# Reading mutations in a minibinder against a DeoR-type protein

The target is an HTH deoR-type domain-containing protein from Enterococcaceae.

Target sequence: MKAKRIDLIKEYILENEHVSLKELEDTFNVSMNTIRRDIAQLLEDPRFEKVYGGISVKKNQLISFENRNTENQEVKQAIAETAAQFIQNGDLIYIDSGTTTKYILDYLDKDIQITIITNSLDVILRAEKFKNISVFVFGNIFKKTTRSFVGLPSEQVVNRYNITKSFMAATAVSIENGLMNSDIMEYELKKHIVEKAEINYLLVHADKFDKSTLLTYAPLSAIDTIITDKQFDDSYTSYFENNNIDVLTVD

Starting binder sequence: MKIIIADFKEQIYKFLKEEDKEEFLKAVENGEDLAEFYSKLFRRLYELGIEYNIMLIGGKLYIIFYLKN

The two are predicted to dock like this:
């Protein structure tokens, strides 16, 4: 194990704002006694407070967290608009959970005929407006803060579908560590999607590059096209050329 | 195992705790964002140990329950 369980639990609580001890036990697959010890250590962090039956992010931290979720909305919409241009009738696509990927559906022709696989509640709800879009949802445990479904062995389910295009998000991206996320419950799904899809698109804001987080779900070389607002230096542009990665920069 | 396919929005009302049902009906009538009620539904299903899936077909949302025999 490279990642500390405590750090994974901190990220989970920050994402879900208010979690029970049972939810933590089930999510991290450890004993209740282990969770109680972890909570005692976690409560040394001023961002968290104990509540009845669980642990919560303090109120002032929740306000800051919500403000971060609305940052750079225009850029996210421009990235999603660009991504939507690659979606064609007859496609079977995966749309990742994320604050950028959810906007893809806002830029699709209302009569488009596609099938979407997703773990994102926002994608499901946006697709309801379309009469010719079918959605299949992966995961059966819901995470409130990401508004996404996790759980279930993903490989067997993913292998049934002939995914033509994936539209992936990442918490962090680098040449050394590839595509990263902080959620152990989503890791397996993202890994299998990238391995299965014929064409992989990465939709990321510039501030995700040259950072690290807990888990690598794929090498950066597994991506065919990056859609971002980042201007890249020579080390990245050489890497993209050597790995046949197209870059589309939005304003 | 039994498989039950149901209208997703109807099941929100059924599975909400009594204290939330009136607020939900007002939110539906007023056209408000229902995301908090969706979150409460899924948390309730998790608490009850109910296995489910969600599908969108023909512009309509369904919830599929997998019940033990």
């Amino acid at each position: 194990m490279k990642a500390k369980r405590i750090d994974l639990i901190k990220e989970y609580i920050l994402e879900n704002e208010h979690v029970s001890l049972k939810e933590l036990e089930d999510t991290f697959n450890v004993s209740m006694n282990t969770i109680r010890r972890d909570i005692a250590q976690l409560l040394e962090d001023p961002r968290f407070e104990k509540v009845y039956g669980g642990i919560s992010v303090k109120k002032n931290q929740l306000i800051s967290f919500e403000n971060r979720n609305t940052e750079n909305q225009e850029v996210k919409q421009a990235i999603a608009e660009t991504a939507a241009q690659f979606i064609q009738n007859g496609d079977l696509i995966y749309i990742d959970s994320g604050t950028t990927t959810k906007y893809i559906l806002d830029y699709l022709d209302k009569d488009i005929q596609i099938t979407i696989i997703t773990n994102s509640l926002d994608v499901i709800l946006r697709a309801e407006k379309f009469k010719n879009i079918s959605v299949f949802v992966f995961g059966n445990i819901f995470k409130k803060t990401t508004r996404s479904f996790v759980g279930l062995p993903s490989e067997q389910v993913v292998n049934r579908y002939n995914i033509t295009k994936s539209f992936m998000a990442a918490t962090a991206v680098s040449i050394e560590n590839g595509l990263m996320n902080s959620d152990i419950m989503e890791y397996e799904l993202k890994k299998h999607i990238v391995e299965k899809a014929e064409i992989n698109y990465l939709l990321v804001h510039a501030d995700k590059f040259d950072k690290s987080t807990l888990l690598t779900y794929a090498p950066l070389s597994a991506i065919d096209t990056i859609i971002t607002d980042k201007q890249f230096d020579d080390s990245y542009t050489s890497y993209f050329e050597n790995n046949n990665i197209d870059v589309l920069t939005v304003d | 195992m039994k498989i039950i396919i149901a209208d997703f929005k109807e099941q929100i009302y059924k599975f909400l705790k009594e204290e939330d049902k009136e607020e939900f009906l007002k939110a539906v009538e007023n056209g408000e964002d229902l995301a908090e009620f969706y979150s409460k539904l899924f948390r309730r299903l998790y608490e009850l140990g109910i296995e489910y899936n969600i599908m969108l077909i023909g512009g309509k949302l369904y919830i599929i329950f997998y019940l033990k025999n």

Nothing here is measured experimentally; structures and binding effects alike are computational predictions.

## 1. E51D+M55L+G59L

In the starting binder, the first parent sequence, strand residue M55 rests on target F136. Loop residues E51 and G59 graze target N140 and target E128, F130 and K131, respectively. Is E51D+M55L+G59L bad news for binding?

Yes, predicted binding suffers, and the parent sequence stays. With no reliable pose and three simultaneous mutations, none can be singled out.

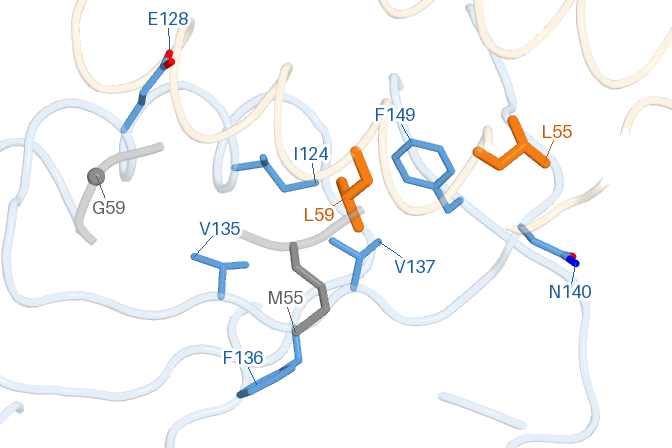
G59L and M55L overlaid on the parent pose near target E128 and F136, with old side chains gray, new ones orange and target residues blue. Here and below, any dashes link polar atoms that lie close in one sampled model; the description keeps to bonds found in a majority of the models.

## 2. L61A

L61, on the binder's third strand, lies against target E128. Is L61A an upgrade over the parent sequence?

No, it is a predicted downgrade and is dropped. The pose is uncertain, but alanine is probably too short to cover the nonpolar stem of that glutamate.

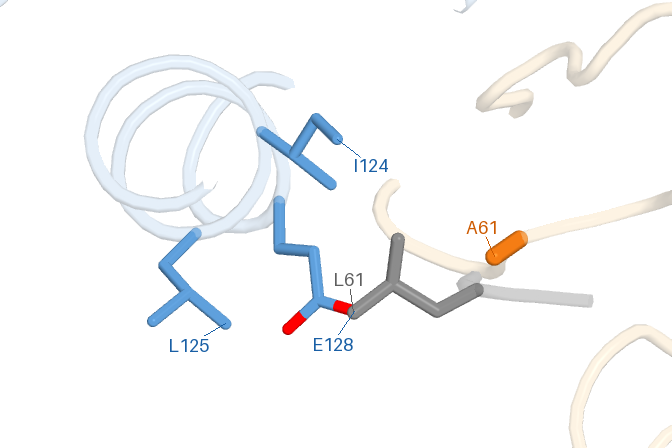
L61A beside target I124, L125 and E128.

## 3. S39N

S39, in the binder's third helix, only brushes target F142 and K144. Would S39N tighten or loosen the grip on the target?

Loosen it, by prediction, so serine stays. No dependable pose emerges, though a polar amide may be a poor neighbor for the target's aromatic ring.

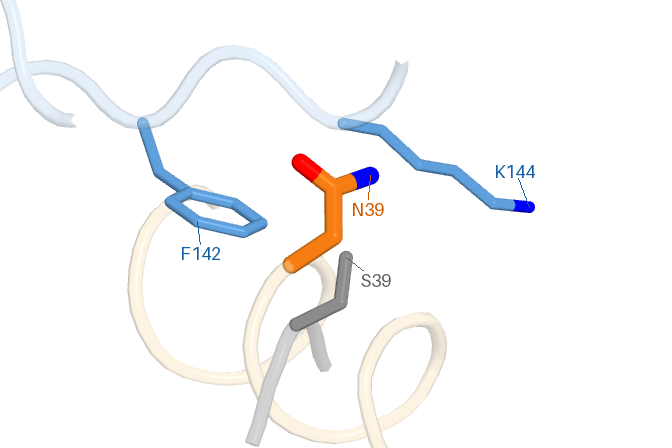
S39N beside target F142 and K144.

## 4. G59K

Binder loop residue G59 makes glancing contact with target E128, F130 and K131. With G59K, does the binder become less sticky?

Yes, it is modelled as less sticky, and glycine stays. The new contacts are unclear. The loop may need glycine's flexibility or lack room for a long side chain.

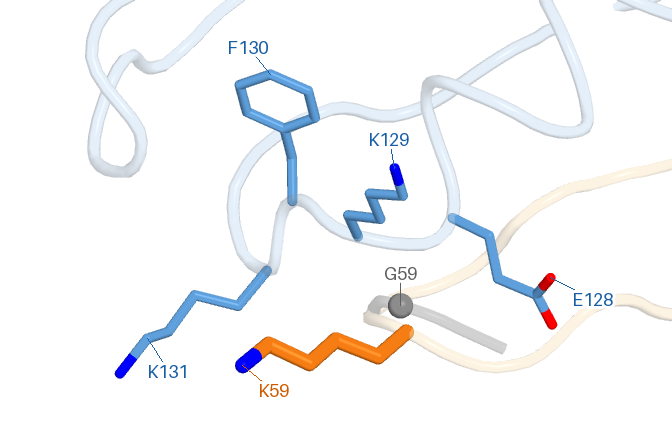
G59K overlaid on the parent pose near target E128, F130 and K131.

## 5. Y38F

Y38, in the binder's third helix, leans on target L125. Does Y38F bring stronger binding than the parent sequence?

No, predicted binding roughly matches that of the parent sequence, which is retained. The hydroxyl may be dispensable, but without a trustworthy pose that reading is tentative.

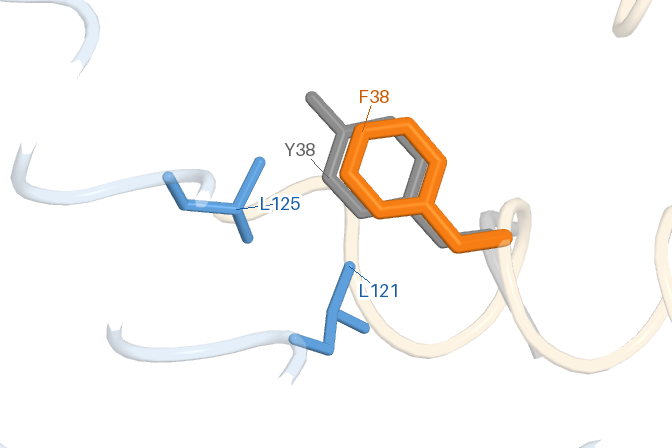
Y38F overlaid on the parent pose near target L121 and L125.

## 6. S39E+Y52I+L56F

Binder S39 skims target F142 and K144. On the binder's second strand, Y52 meets target F149, while L56 nestles against target A127, E128 and V135, sharing a backbone hydrogen bond with V135. What happens to binding in S39E+Y52I+L56F?

It is predicted to go down, and the design is set aside. The binder cannot be placed with confidence; added charge, a lost ring or extra bulk could each be responsible.

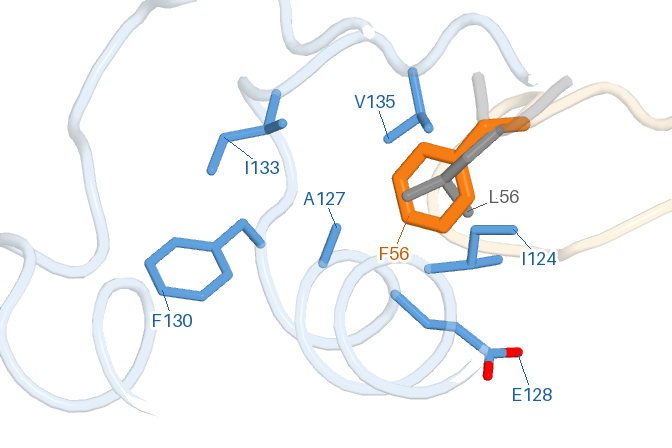
L56F among target A127, E128 and V135.

## 7. S39I+R43K+M55V

Binder S39 lightly touches target F142 and K144, its helix neighbor R43 has no lasting target contact, and M55 rests on target F136. Is S39I+R43K+M55V bad news for binding?

No, good news: predicted binding rises, and this design becomes the parent sequence. I39 presses against target L121 and F142, K43 remains unengaged, and V55 still meets target F136. Binder Y38 gains a hydrogen bond to target E128, and binder I54 a backbone hydrogen bond with target V137. Better hydrophobic packing at position 39 is a plausible cause, although this design does not isolate it.

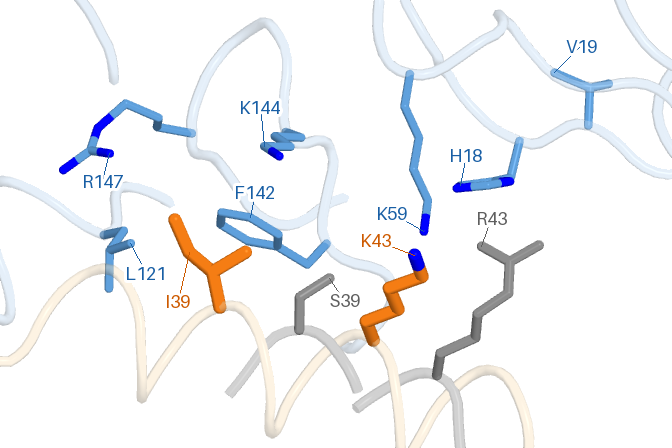
S39I and R43K with target L121, F142 and K144.

## 8. L56F

Binder L56 sits against target A127, E128 and V135, its backbone hydrogen-bonded to that of V135. Is L56F alone an upgrade over the parent sequence?

No, it is a steep predicted downgrade, so leucine stays. No convincing pose results. The rigid ring may crowd this spot between a target helix and strand, disturbing the backbone pairing.

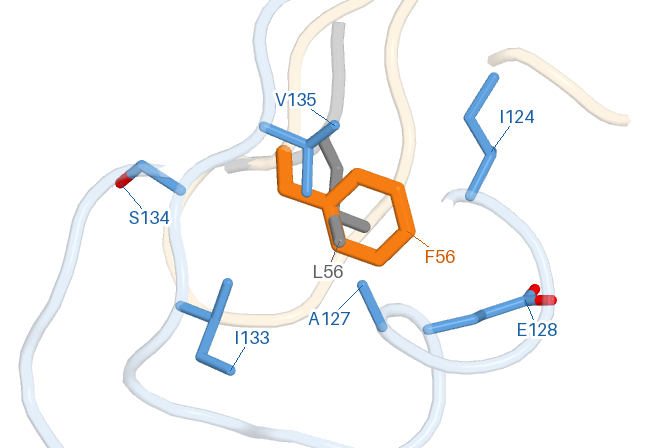
L56F near target A127, I133 and V135.

## 9. I39E

Binder I39 covers the hydrophobic target residues L121 and F142. Would I39E tighten or loosen the grip?

The computed grip loosens, and isoleucine stays. The binder adopts a different pose, where E39 forms salt bridges with target K102 and R147 but lies near the likewise negative target D122. Those bridges apparently cannot offset the repulsion and lost packing.

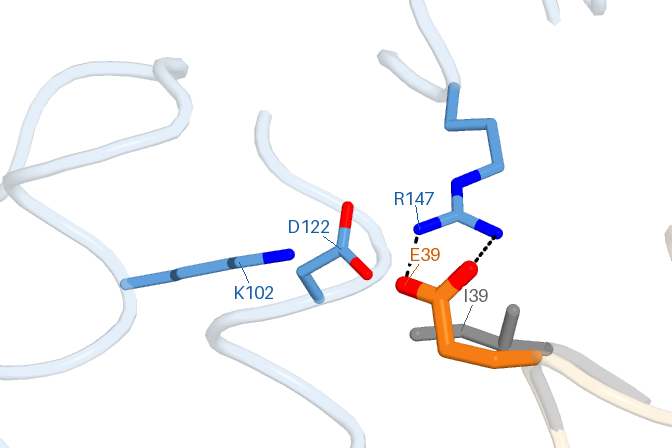
I39E near target K102, D122 and R147, with the parent binder overlaid on the new pose.

## 10. L56R

Binder L56 fits against target A127, E128 and V135 and pairs with the backbone of V135. With L56R, does the binder become less sticky?

Yes, far less sticky by prediction, and the mutation is discarded. Its contacts cannot be assigned reliably. Although arginine could in principle pair with target E128, it is probably too large here, like phenylalanine, and its charge would be costly to bury.

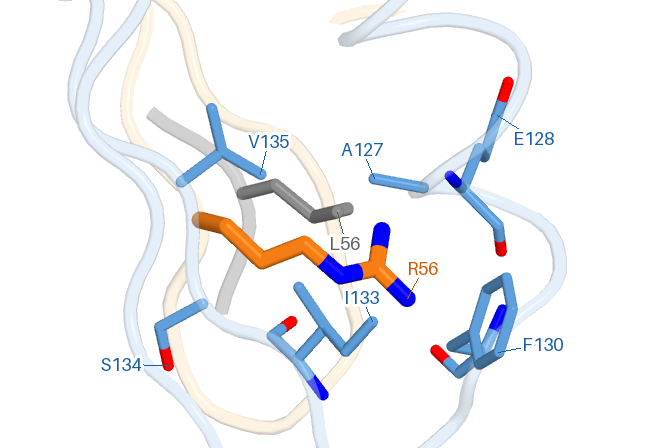
L56R overlaid on the parent pose near target A127, E128 and V135.

## 11. K43Y

K43, in the binder's third helix, has no consistent partner on the target. Does K43Y bring stronger binding than the parent sequence?

Yes, stronger binding is predicted, and the mutation is carried forward. Y43 settles against target F142, while binder Y52 picks up target N140. The new ring likely extends the cover that binder I39 and F42 already give to target F142.

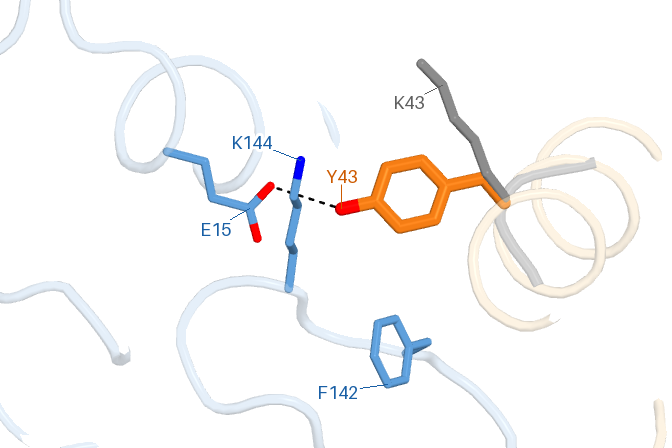
K43Y near target E15, F142 and K144, with the parent binder overlaid on the new pose.

## 12. V55M

V55, on the binder's second strand, contacts target F136. What happens to binding when V55M restores the starting residue?

Predicted binding stays about level, and valine is kept. M55 also meets target F136, although binder Y38 loses its hydrogen bond to target E128 and binder L61 loses contact with target I124. Either hydrophobic residue seems adequate, suggesting that M55V contributes little in design 7.

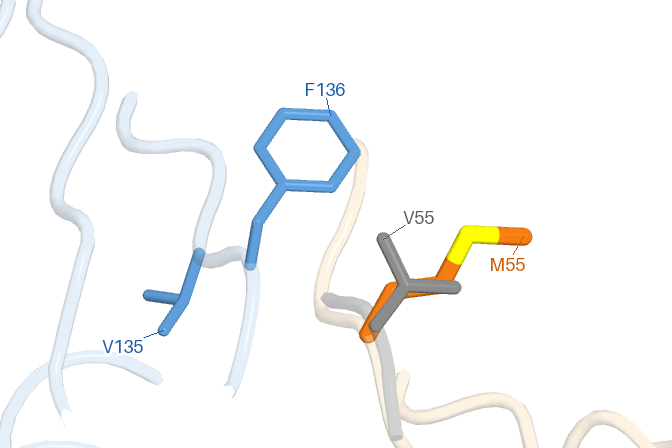
V55M beside target V135 and F136.

## 13. Y38T

Binder Y38 leans on target L125 and hydrogen-bonds to target E128. Is Y38T bad news for binding?

Yes, predicted binding suffers badly, so tyrosine stays. T38 touches target L121 instead, and binder I39 reaches target K144. Binder Y46 and Y52 lose target I141 and N140, respectively, and binder I54 loses its backbone bond to target V137. Since Y38F is roughly neutral, the missing ring probably matters more than the missing hydrogen bond to E128.

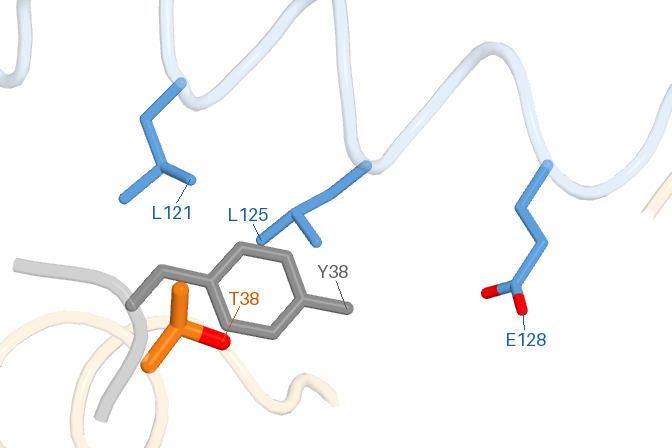
Y38T beside target L121, L125 and E128.

## 14. Y38K+F42Y+G59K

Binder Y38 engages target L125 and E128; F42, one helical turn along, sits among target L121, F142 and F149; and G59 grazes target E128, F130 and K131. Is Y38K+F42Y+G59K an upgrade over the parent sequence?

No, it is a large predicted downgrade and is dropped. The pose is unresolved. G59K and removal of the ring at position 38 each look unfavorable in earlier designs, but the blame here cannot be apportioned.

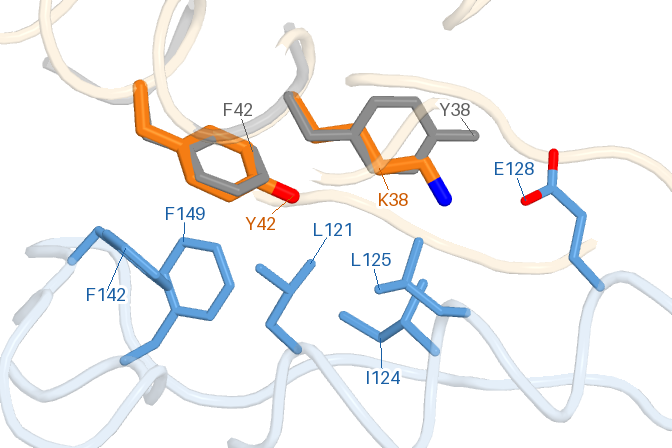
F42Y and Y38K overlaid on the parent pose near target L121, L125, F142 and F149.

## 15. I12A

I12, in the binder's first helix, makes no sustained contact with the target. Would I12A tighten or loosen the grip?

Tighten it greatly, by prediction, and this design becomes the parent sequence. A12 does not engage the target either. Binder E36 gains a salt bridge with target R147, while binder Y38 and I54 lose their hydrogen bonds to target E128 and V137, and binder Y52 leaves target N140. These contacts do not explain so large a gain; the smaller residue may let the binder settle differently.

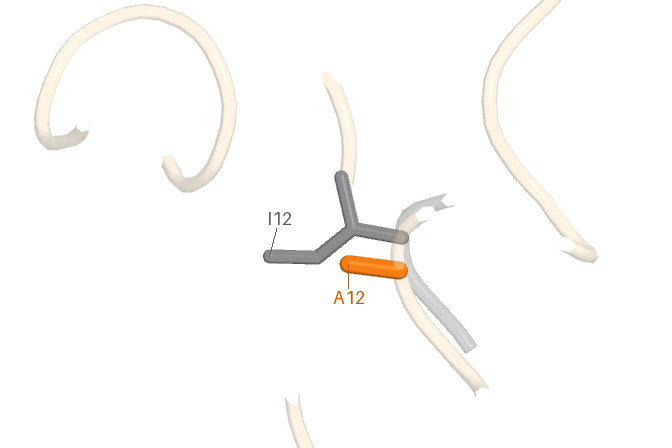
I12A, with the parent binder overlaid on the new pose and no target residue near enough to draw.

## 16. F42Y

Binder F42 lies in the hydrophobic cluster of target L121, F142 and F149. With F42Y alone, does the binder become less sticky?

Yes, it is computed to be much less sticky, and phenylalanine stays. There is no reliable pose to inspect, but the added hydroxyl may clash or end up buried without a hydrogen-bond partner.

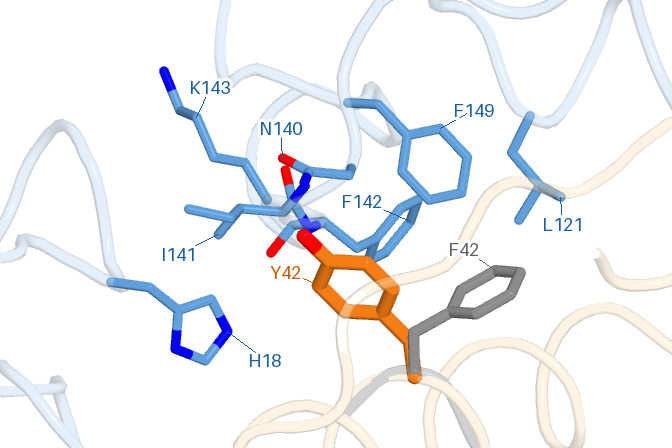
F42Y overlaid on the parent pose near target L121, F142 and F149.

## 17. I39V+Y43I+L56I

Binder I39 now contacts target L121, F142 and K144. Binder Y43 hydrogen-bonds to target E17 and lies against target H18, F142 and K144, while L56 holds its place at target A127, E128 and V135. Does I39V+Y43I+L56I bring stronger binding than the parent sequence?

No, predicted binding weakens sharply, and the parent sequence stands. V39 loses target L121, and I43 has no stable target contact. I56 keeps leucine's contacts and adds target I124, while binder I54 regains its backbone bond with target V137. Lost helix packing seems the likeliest cause, though no mutation is isolated.

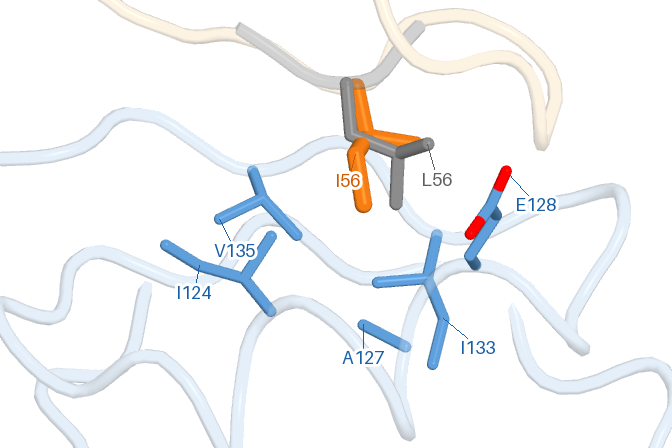
L56I among target I124, A127, E128 and V135.

## What this target wants from a binder

The best design overall is design 15, which carries I12A+S39I+R43Y+M55V relative to the start. It is predicted to bind far better, with a confidently modelled interface.

Final binder sequence: MKIIIADFKEQAYKFLKEEDKEEFLKAVENGEDLAEFYIKLFYRLYELGIEYNIVLIGGKLYIIFYLKN

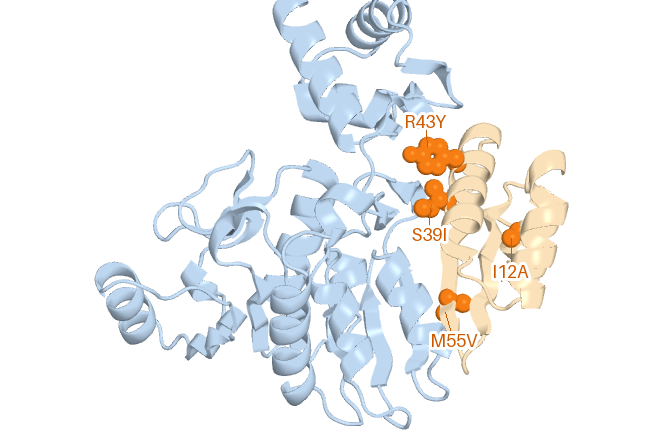
The final complex, with the target pale blue, the binder pale orange and side chains that differ from the start as orange spheres.

The predictions favor a hydrophobic face on the binder's third helix: an aromatic ring at 38 for target L125, isoleucine at 39 and phenylalanine at 42 for target L121 and F142, and tyrosine at 43 for target F142 and E17. Binder Y46 extends this face to target H18 and I141.

On the second strand, they favor leucine at 56, paired with the backbone of target V135, and accept valine or methionine at 55. Binder Y52 and I54 cover target F149, and binder N53 hydrogen-bonds to the backbone of target V137. Elsewhere, the favored design has alanine at 12, glycine at 59, leucine at 61, and salt bridges from binder K9 and E36 to target E128 and R147, respectively.

The predictions argue against asparagine or glutamate at 39, losing the ring at 38, adding a hydroxyl at 42, and placing bulky phenylalanine or arginine at 56.